The target is a protein from Ardenticatena maritima annotated as "nitrogen fixation protein NifU and related proteins"; the sequence used may be a single domain of it. The binding site spans the edge of a β-sheet, the neighbouring loops and the helices near the C-terminus, and the binder is a helical miniprotein of 79 residues.

Target sequence: MPMNRQEQLECILDHFERPRFRERLHEAPIVMQGHNPSCGDRVSVFVVLDDANQRLARMTWEGEGCTISQAAASLLAELVQGKRVDEVLAMDSRDFAAWFGEDVVSARLRCVMLPLYTLRLALRTSLNKETEADETDWAQFRQER

Starting binder sequence: NSEEEEKTEMLEFALEILEYSYEQTKKKLFKLFDKLEKAEKSGASEEELNKIKAEIMREKKVLKKTFQLYQEVAKEAAQ

Computed backbone of the complex, before any changes:
């Protein structure tokens, strides 16, 4: 199960050079845009759930950034197609990071994790129901930061 | 301890992601409102206008849900 360092590198390069599910879905109901300000990496994730809102019918992404963040987005997208929302939310971040190896993770933690955290946040927004309280003044959001 | 430090860093990262997503969605909404105004002035069809309005409604929902989640995560990080 654990890949050696050469296999990890080959996986990273394969996903960078041949990205899976890299596509913008203009009408996706679940969208989140992530950013790593330290290096300027960005990723947008697009999710369509099945009719029961229990599984990811499709997850795609677009973005710009370093080799690691793009490979991570590609690998993540490949891993989560058809998975249950609760399975993706419960995925151990260390299991995902293991695909990249300790050296890459220790040096590039935010690059590795940006797509996974962006996807989890996207899915978490889908669990919240819109209420009348959601009409809060959006300008206040900026002022509070 | 390194586990607590990692959790704190990841909560901060989540807040940065949510803030960025909120700002990008807001920028997209500004562009969509401008697109709608231009389409109205140029006499665009009702069908085209309705498509732009539908996009605006979808982005408003994304913005509201992003803000709500930010508030939830911010409360967790403050603990």
């Amino acid at each position: 199960m654990p890949m050696n360092r050469q296999e990890q590198l080959e996986c990273i390069l394969d996903h960078f050079e041949r990205p899976r599910f890299r596509e913008r879905l203009h009408e996706a109901p679940i969208v989140m845009q992530g950013h790593n300000p330290s290096c300027g990496d960005r990723v947008s994730v697009f999710v369509v759930l099945d009719d029961a809102n229990q599984r990811l019918a499709r997850m795609t992404w677009e973005g710009e950034g370093c080799t690691i963040s793009q490979a991570a987005a590609s690998l993540l997208a490949e891993l989560v197609q058809g998975k249950r929302v609760d399975e993706v939310l419960a995925m151990d971040s260390r299991d995902f990071a293991a695909w990249f190896g300790e050296d890459v993770v220790s040096a590039r933690l935010r690059c590795v994790m940006l797509p996974l955290y962006t996807l989890r946040l996207a899915l978490r927004t889908s669990l919240n129901k819109e209420t009348e309280a959601d009409e809060t003044d959006w300008a206040q959001f900026r002022q509070e930061r | 301890n390194s586990e607590e430090e990692e959790k704190t860093e990841m909560l901060e990262f989540a807040l940065e992601i949510l803030e960025y997503s909120y700002e990008q969605t807001k920028k997209k909404l500004f562009k969509l409102f401008d697109k709608l105004e231009k389409a109205e002035k140029s006499g665009a069809s009702e069908e085209e206008l309705n498509k732009i309005k539908a996009e605006i409604m979808r982005e408003k929902k994304v913005l509201k849900k992003t803000f709500q989640l930010y508030q939830e995560v911010a409360k967790e990080a403050a603990q």

All structures and effects on binding are computed, not measured. Each variant is made from, and compared with, the best design so far, called the reference. Mutations are always in the binder.

The mutations I17Q and R58Y yield a binder predicted to grip the target far less firmly than the reference. In the starting design, Ile17 on the first helix lies among target Met32, Gly34, Leu114, Tyr117 and Leu121, and Arg58 on the second helix touches target Glu27. The variant has no reliable docked arrangement. A polar amide probably suits the hydrophobic site poorly, although the two mutations are not separated here.

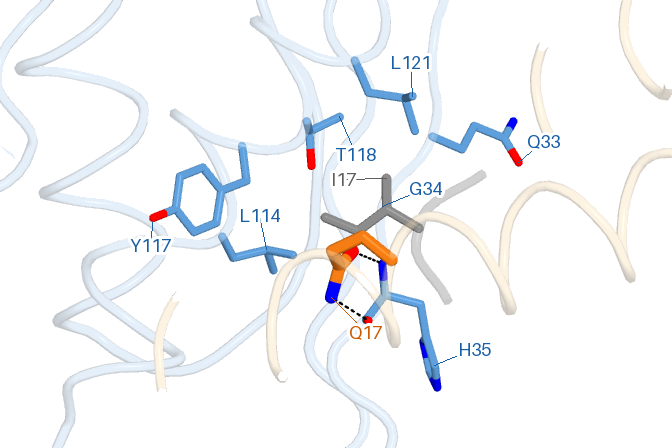
I17Q beside target Gly34, Leu114, Tyr117 and Leu121, with the old side chain in gray, the new one in orange and target residues in blue. Only one of the repeated predictions is pictured each time, with dashes for its possible hydrogen bonds; the text goes by what most predictions agree on, which may be fewer bonds.

The K61D variant is predicted to bind less tightly than the reference. Lys61 on the second helix only grazes target Glu130, and aspartate puts a like charge beside it, which is probably repulsive. Farther away, binder Ile17 loses target Met32 and Gly34, and binder Ser21 loses a hydrogen bond to the backbone of target Gln33, loosening contact with the sheet edge.

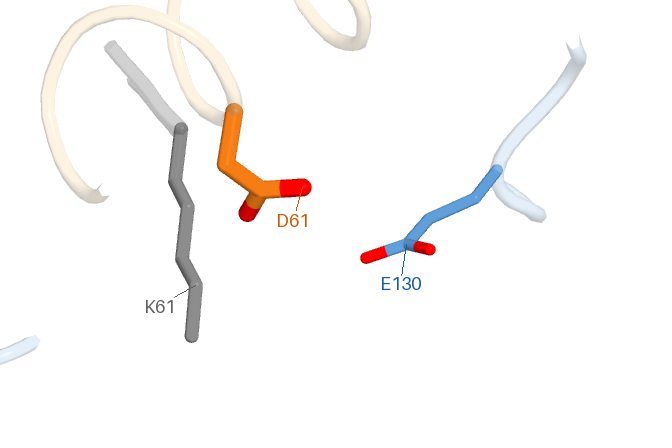
K61D beside target Glu130.

The predicted affinity of the E19G variant comes out far behind that of the reference. Position 19 on the first helix has no persistent target contact with either residue, yet the same sheet-edge contacts disappear. Glycine may destabilize the helix that presents Ile17 and Ser21.

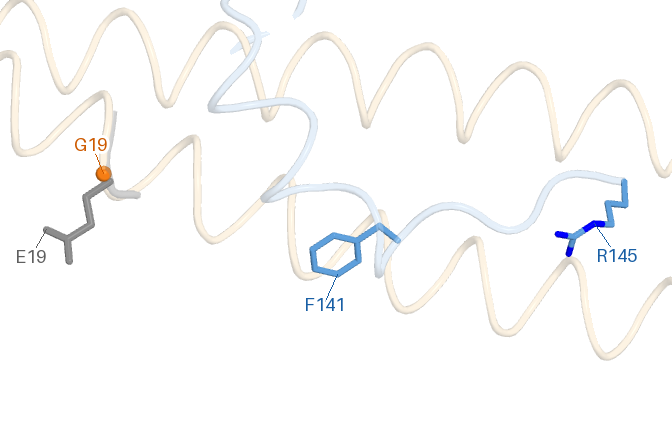
E19G with target Phe141 and Arg145.

I17E yields a binder expected to hold the target much less firmly than the reference. The hydrophobic contacts of isoleucine give way to a complex that cannot be modelled with confidence. Burying a carboxylate against target Leu114 and Leu121 is likely to be costly, and this mutation shows that a change at position 17 alone can undo the modelled interface.

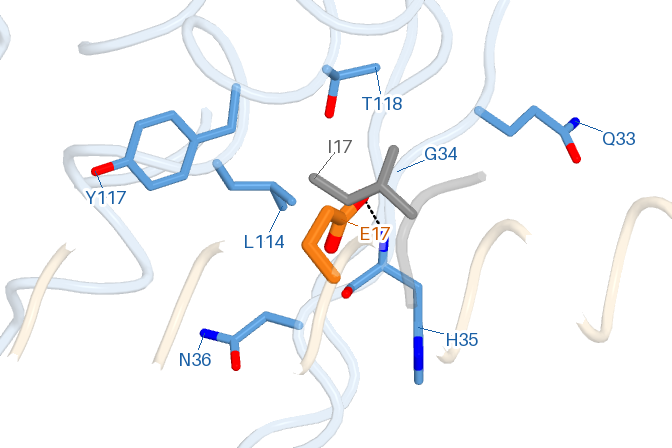
I17E near target Gly34, Leu114 and Tyr117.

The modelled complex with the E19A variant is less tight than the reference complex. Alanine also makes no lasting target contact, and the same sheet-edge contacts are lost. The setback is smaller than with glycine, consistent with alanine's greater helix propensity, but direct contacts do not explain why glutamate is preferred to both.

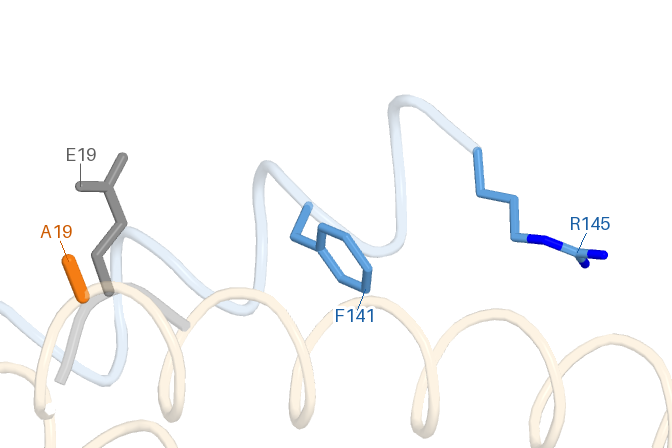
E19A with target Phe141 and Arg145.

With I17Q and E23A together, computed affinity falls well below that of the reference. Gln17 hydrogen-bonds to the backbone of target His35 but gives up the hydrophobic contacts of isoleucine, and binder Leu18 and Ser21 part from target Met32. Position 23 stays clear of the target, so the likelier explanation is that the new hydrogen bond cannot repay the lost packing.

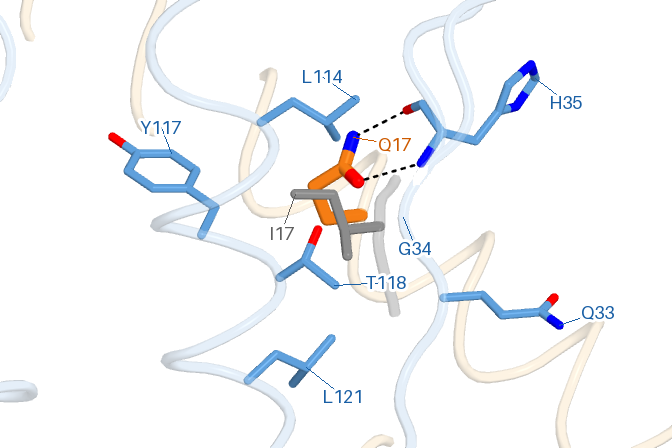
I17Q near target His35, Leu114, Tyr117 and Leu121.

L69F with Y70T gives a binder predicted to grip far more weakly than the reference. Leu69 on the second helix rests against target Leu121, Arg124 and Thr125; phenylalanine loses Thr125, and the sheet-edge contacts loosen again. Position 70 has no regular target contact before or after. Either a poorly fitting ring at 69 or altered packing within the binder at 70 could be responsible.

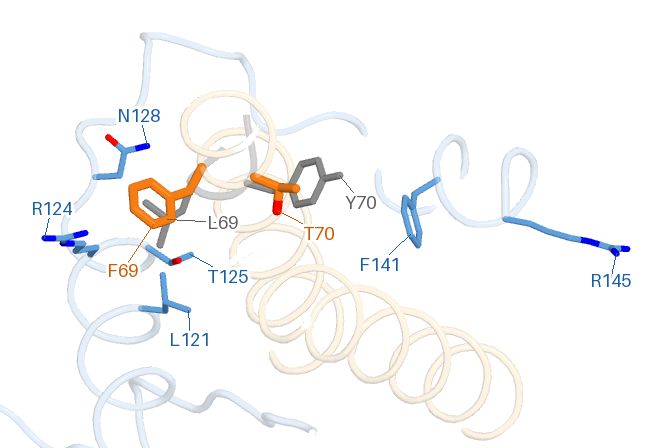
L69F and Y70T with target Leu121, Arg124, Thr125 and Phe141.

The variant carrying L18F and K65Q is predicted to bind much less tightly than the reference. Leu18 bridges target Met32 and Leu121, whereas phenylalanine keeps only Leu121. Gln65 retains the lysine's contact with target Thr125 and adds a hydrogen bond to the backbone of target Asn128. The binder shifts, and its Ala14 and Ile17 lose contacts, possibly because the larger ring crowds the site.

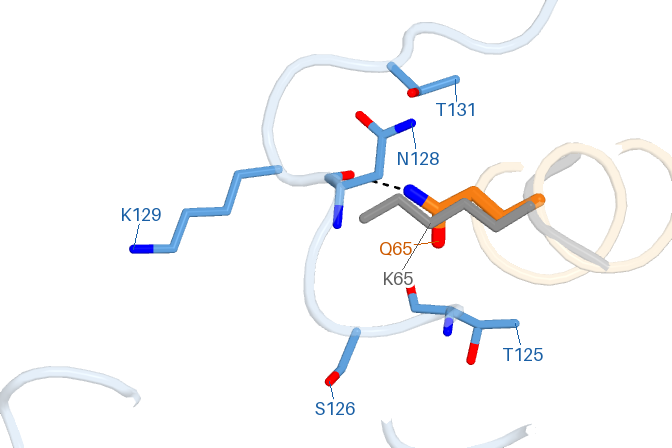
K65Q near target Thr125, Asn128 and Lys129, with the old binder laid onto the new pose.

The predicted affinity of the Q24S variant comes out about even with the reference. Glutamine and serine both touch target Gln33, so this first-helix position apparently does not need the longer side chain. The reference remains the starting design.

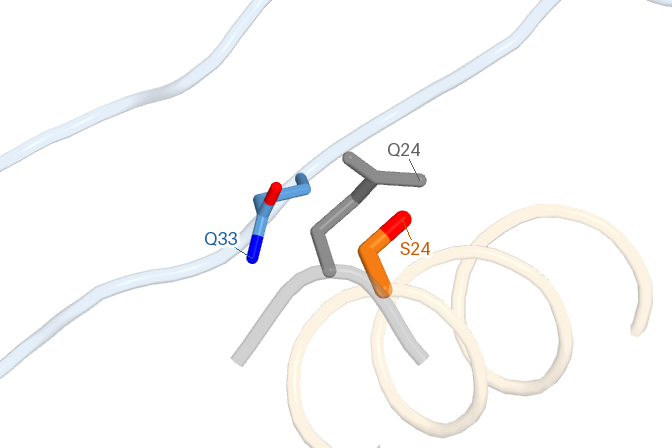
Q24S beside target Gln33.

Y20F yields a binder expected to grip less firmly than the reference. The ring still lies along target Gln33, Gly34 and His35 and now also reaches target Arg42, but binder Ile17 and Leu18 lose target Met32. The tyrosine hydroxyl may suit this fairly polar surface, although no hydrogen bond accounts for the preference.

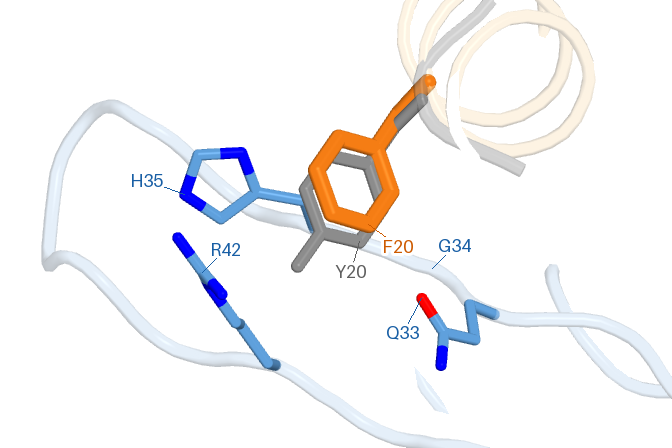
Y20F with target Gln33, Gly34, His35 and Arg42.

The complex with the Y70Q and E72S variant is computed to be far less tight than the reference complex. Serine gives up the faint contact of Glu72 with target Arg124 and Asn128, position 70 still does not engage the target, and the sheet-edge contacts loosen. Both variants lacking Tyr70 fare badly, hinting at a structural role, but neither isolates it.

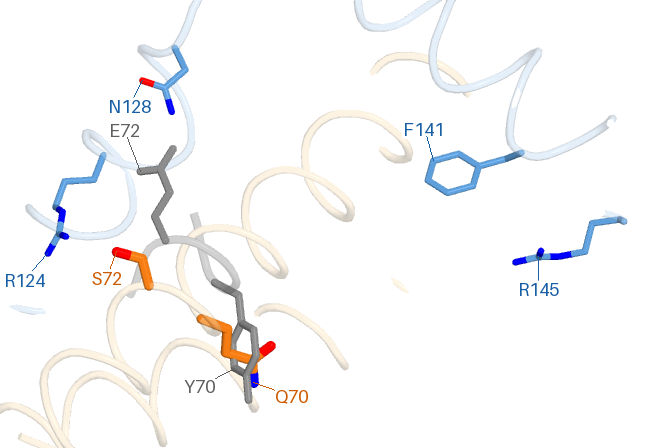
E72S and Y70Q with target Arg124, Asn128 and Phe141.

For K65W, predicted affinity trails the reference by a wide margin. Tryptophan leaves target Thr125, lies against target Asn128 and Lys129, and hydrogen-bonds to the Asn128 backbone, while the sheet-edge contacts are lost. Both replacements of Lys65 gain this bond and remove a positive charge near an acidic target loop; the charge may be worth more than the bond.

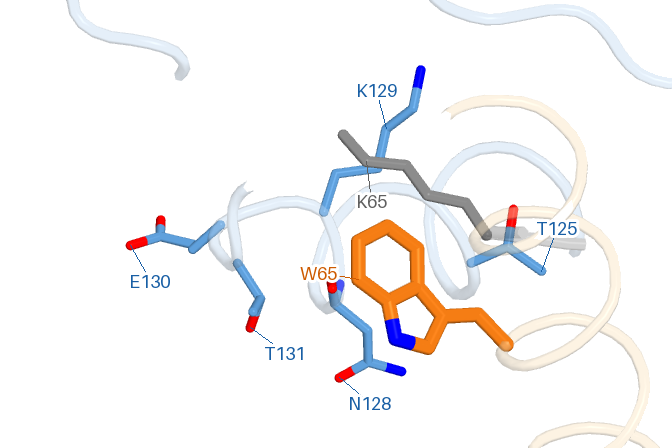
K65W with target Thr125, Asn128 and Lys129.

I17M with V62D produces a binder predicted to hold the target far less firmly than the reference. No dependable binding arrangement emerges. Methionine is hydrophobic but lacks isoleucine's branched shape, and aspartate brings a charge to a second-helix position where valine brushes target Pro29 and Val31. Either could be at fault.

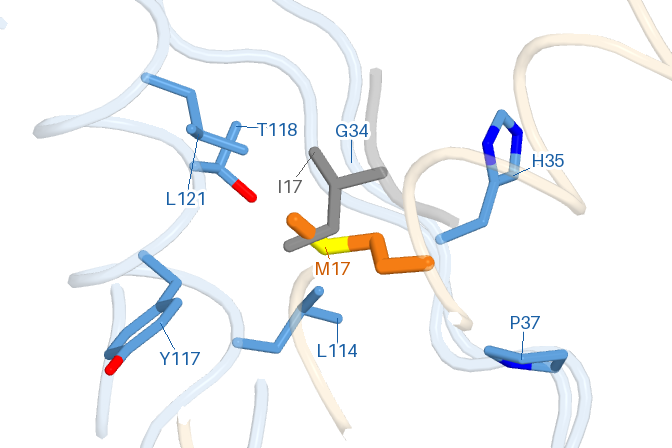
I17M near target Gly34, Leu114, Tyr117 and Leu121.

The E23F and K26L variant is expected to bind much less tightly than the reference. Neither first-helix position engages the target beforehand, and afterwards Phe23 only skims target Arg142. Binder Gln68 gains a hydrogen bond to target Thr131, while binder Ile17 loses target Met32. These small changes do not explain so large an effect.

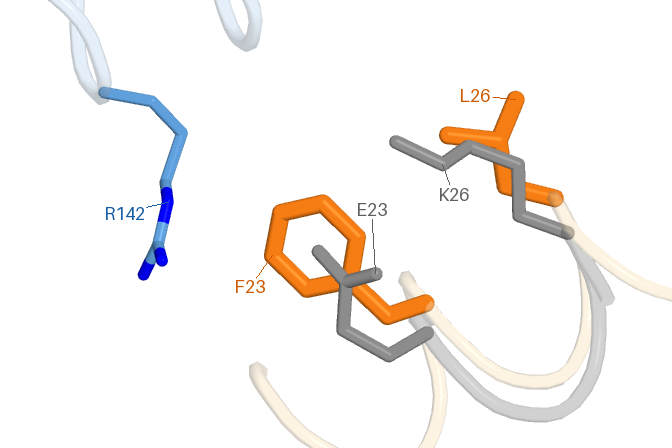
E23F and K26L with target Arg142.

The computed affinity of the I17G variant comes out far behind the reference. The side chain that spanned the target's sheet edge and helix is gone, and the binder finds no convincing placement. Glycine probably leaves a cavity and also weakens the helix.

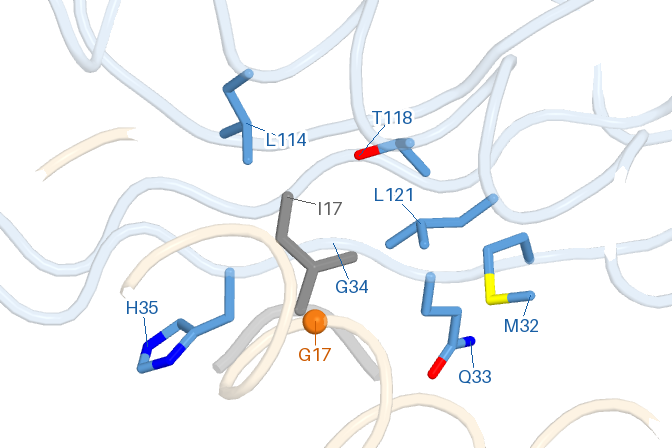
I17G near target Met32, Gly34, Leu114 and Leu121.

K60F yields a binder predicted to grip the target more firmly than the reference. Lys60 on the second helix hardly reaches target Trp138, whereas phenylalanine nestles against target Ala133, Asp137, Trp138 and Phe141. The ring probably covers an aromatic patch that lysine left underused. Binder Phe33 also gains contact with target Arg142, and binder Lys53 forms a salt bridge with target Glu135. This variant becomes the reference.

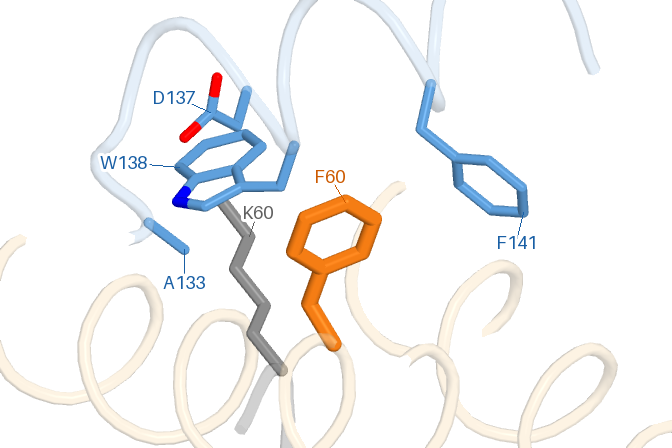
K60F with target Ala133, Asp137, Trp138 and Phe141.

Adding S21T and L69S gives a complex predicted to be far less tight than the new reference. Thr21 keeps a hydrogen bond to the backbone of target Gln33 but no longer packs against that residue. Ser69 trades the leucine's contacts with target Leu121 and Arg124 for hydrogen bonds to target Thr125 and Asn128. Lost hydrophobic packing at 69 is a plausible cause, though threonine may also crowd the sheet edge.

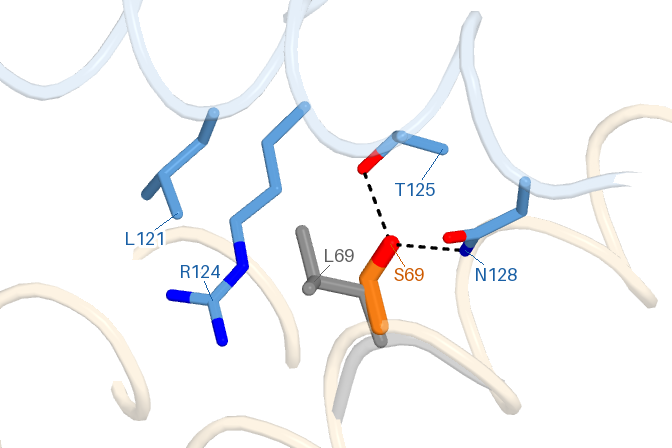
L69S with target Leu121, Arg124, Thr125 and Asn128.

With M10E and V62R added to K60F, predicted affinity comes out ahead of the reference. Glu10 preserves the methionine's contact with target Tyr117 and adds a salt bridge to target Arg120. Arg62 reaches farther than valine, lying against target Val31 and hydrogen-bonding to the backbone of target Ala28. Binder Glu9 also pairs with target Arg110, while binder Ile17 loses target Met32, so that contact alone is not decisive. The new polar interactions plausibly explain the gain, which cannot be assigned to either mutation alone. Both are kept.

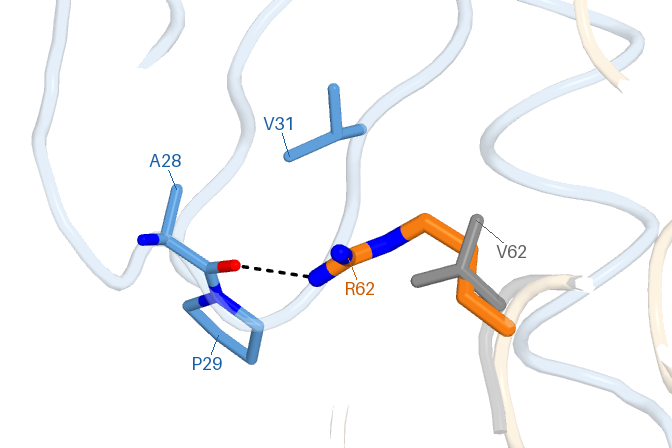
V62R with target Ala28, Pro29 and Val31.

The best design overall carries M10E, K60F and V62R. Its interface is modelled with confidence, and it is predicted to bind far more tightly than the starting design.

Final binder sequence: NSEEEEKTEELEFALEILEYSYEQTKKKLFKLFDKLEKAEKSGASEEELNKIKAEIMREFKRLKKTFQLYQEVAKEAAQ

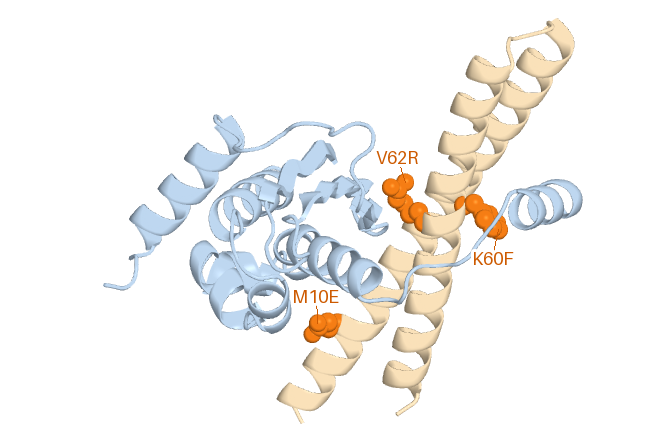
The final complex, with the target in pale blue, the binder in pale orange and the side chains that differ from the start as orange spheres.

The predictions favor a binder that fills the hydrophobic surface between target Met32 and target Leu114, Tyr117 and Leu121. Binder Ile17 is central, flanked by Phe13, Ala14, Leu18 and Leu69, and every variant replacing it fares far worse. Binder Tyr20 and a small hydrogen-bonding Ser21 follow the sheet edge at target Gln33 to His35. An aromatic ring at binder position 60, against target Trp138 and Phe141, is the only gain traced to a single mutation.

Around this core, the predictions favor complementary charges: binder Glu9 and Glu16 at target Arg110, Glu10 at target Arg120, Lys53 at target Glu135 and Lys61 at target Glu130, with binder Arg62 reaching the target backbone at Ala28. Binder position 24 tolerates serine. They disfavor polar residues or glycine at binder position 17, aspartate at 61, tryptophan at 65 and, more tentatively, larger rings at 18 and 69. New hydrogen bonds do not appear to compensate for lost hydrophobic packing, and residues without target contacts, such as binder Glu19, cannot be assumed free to change.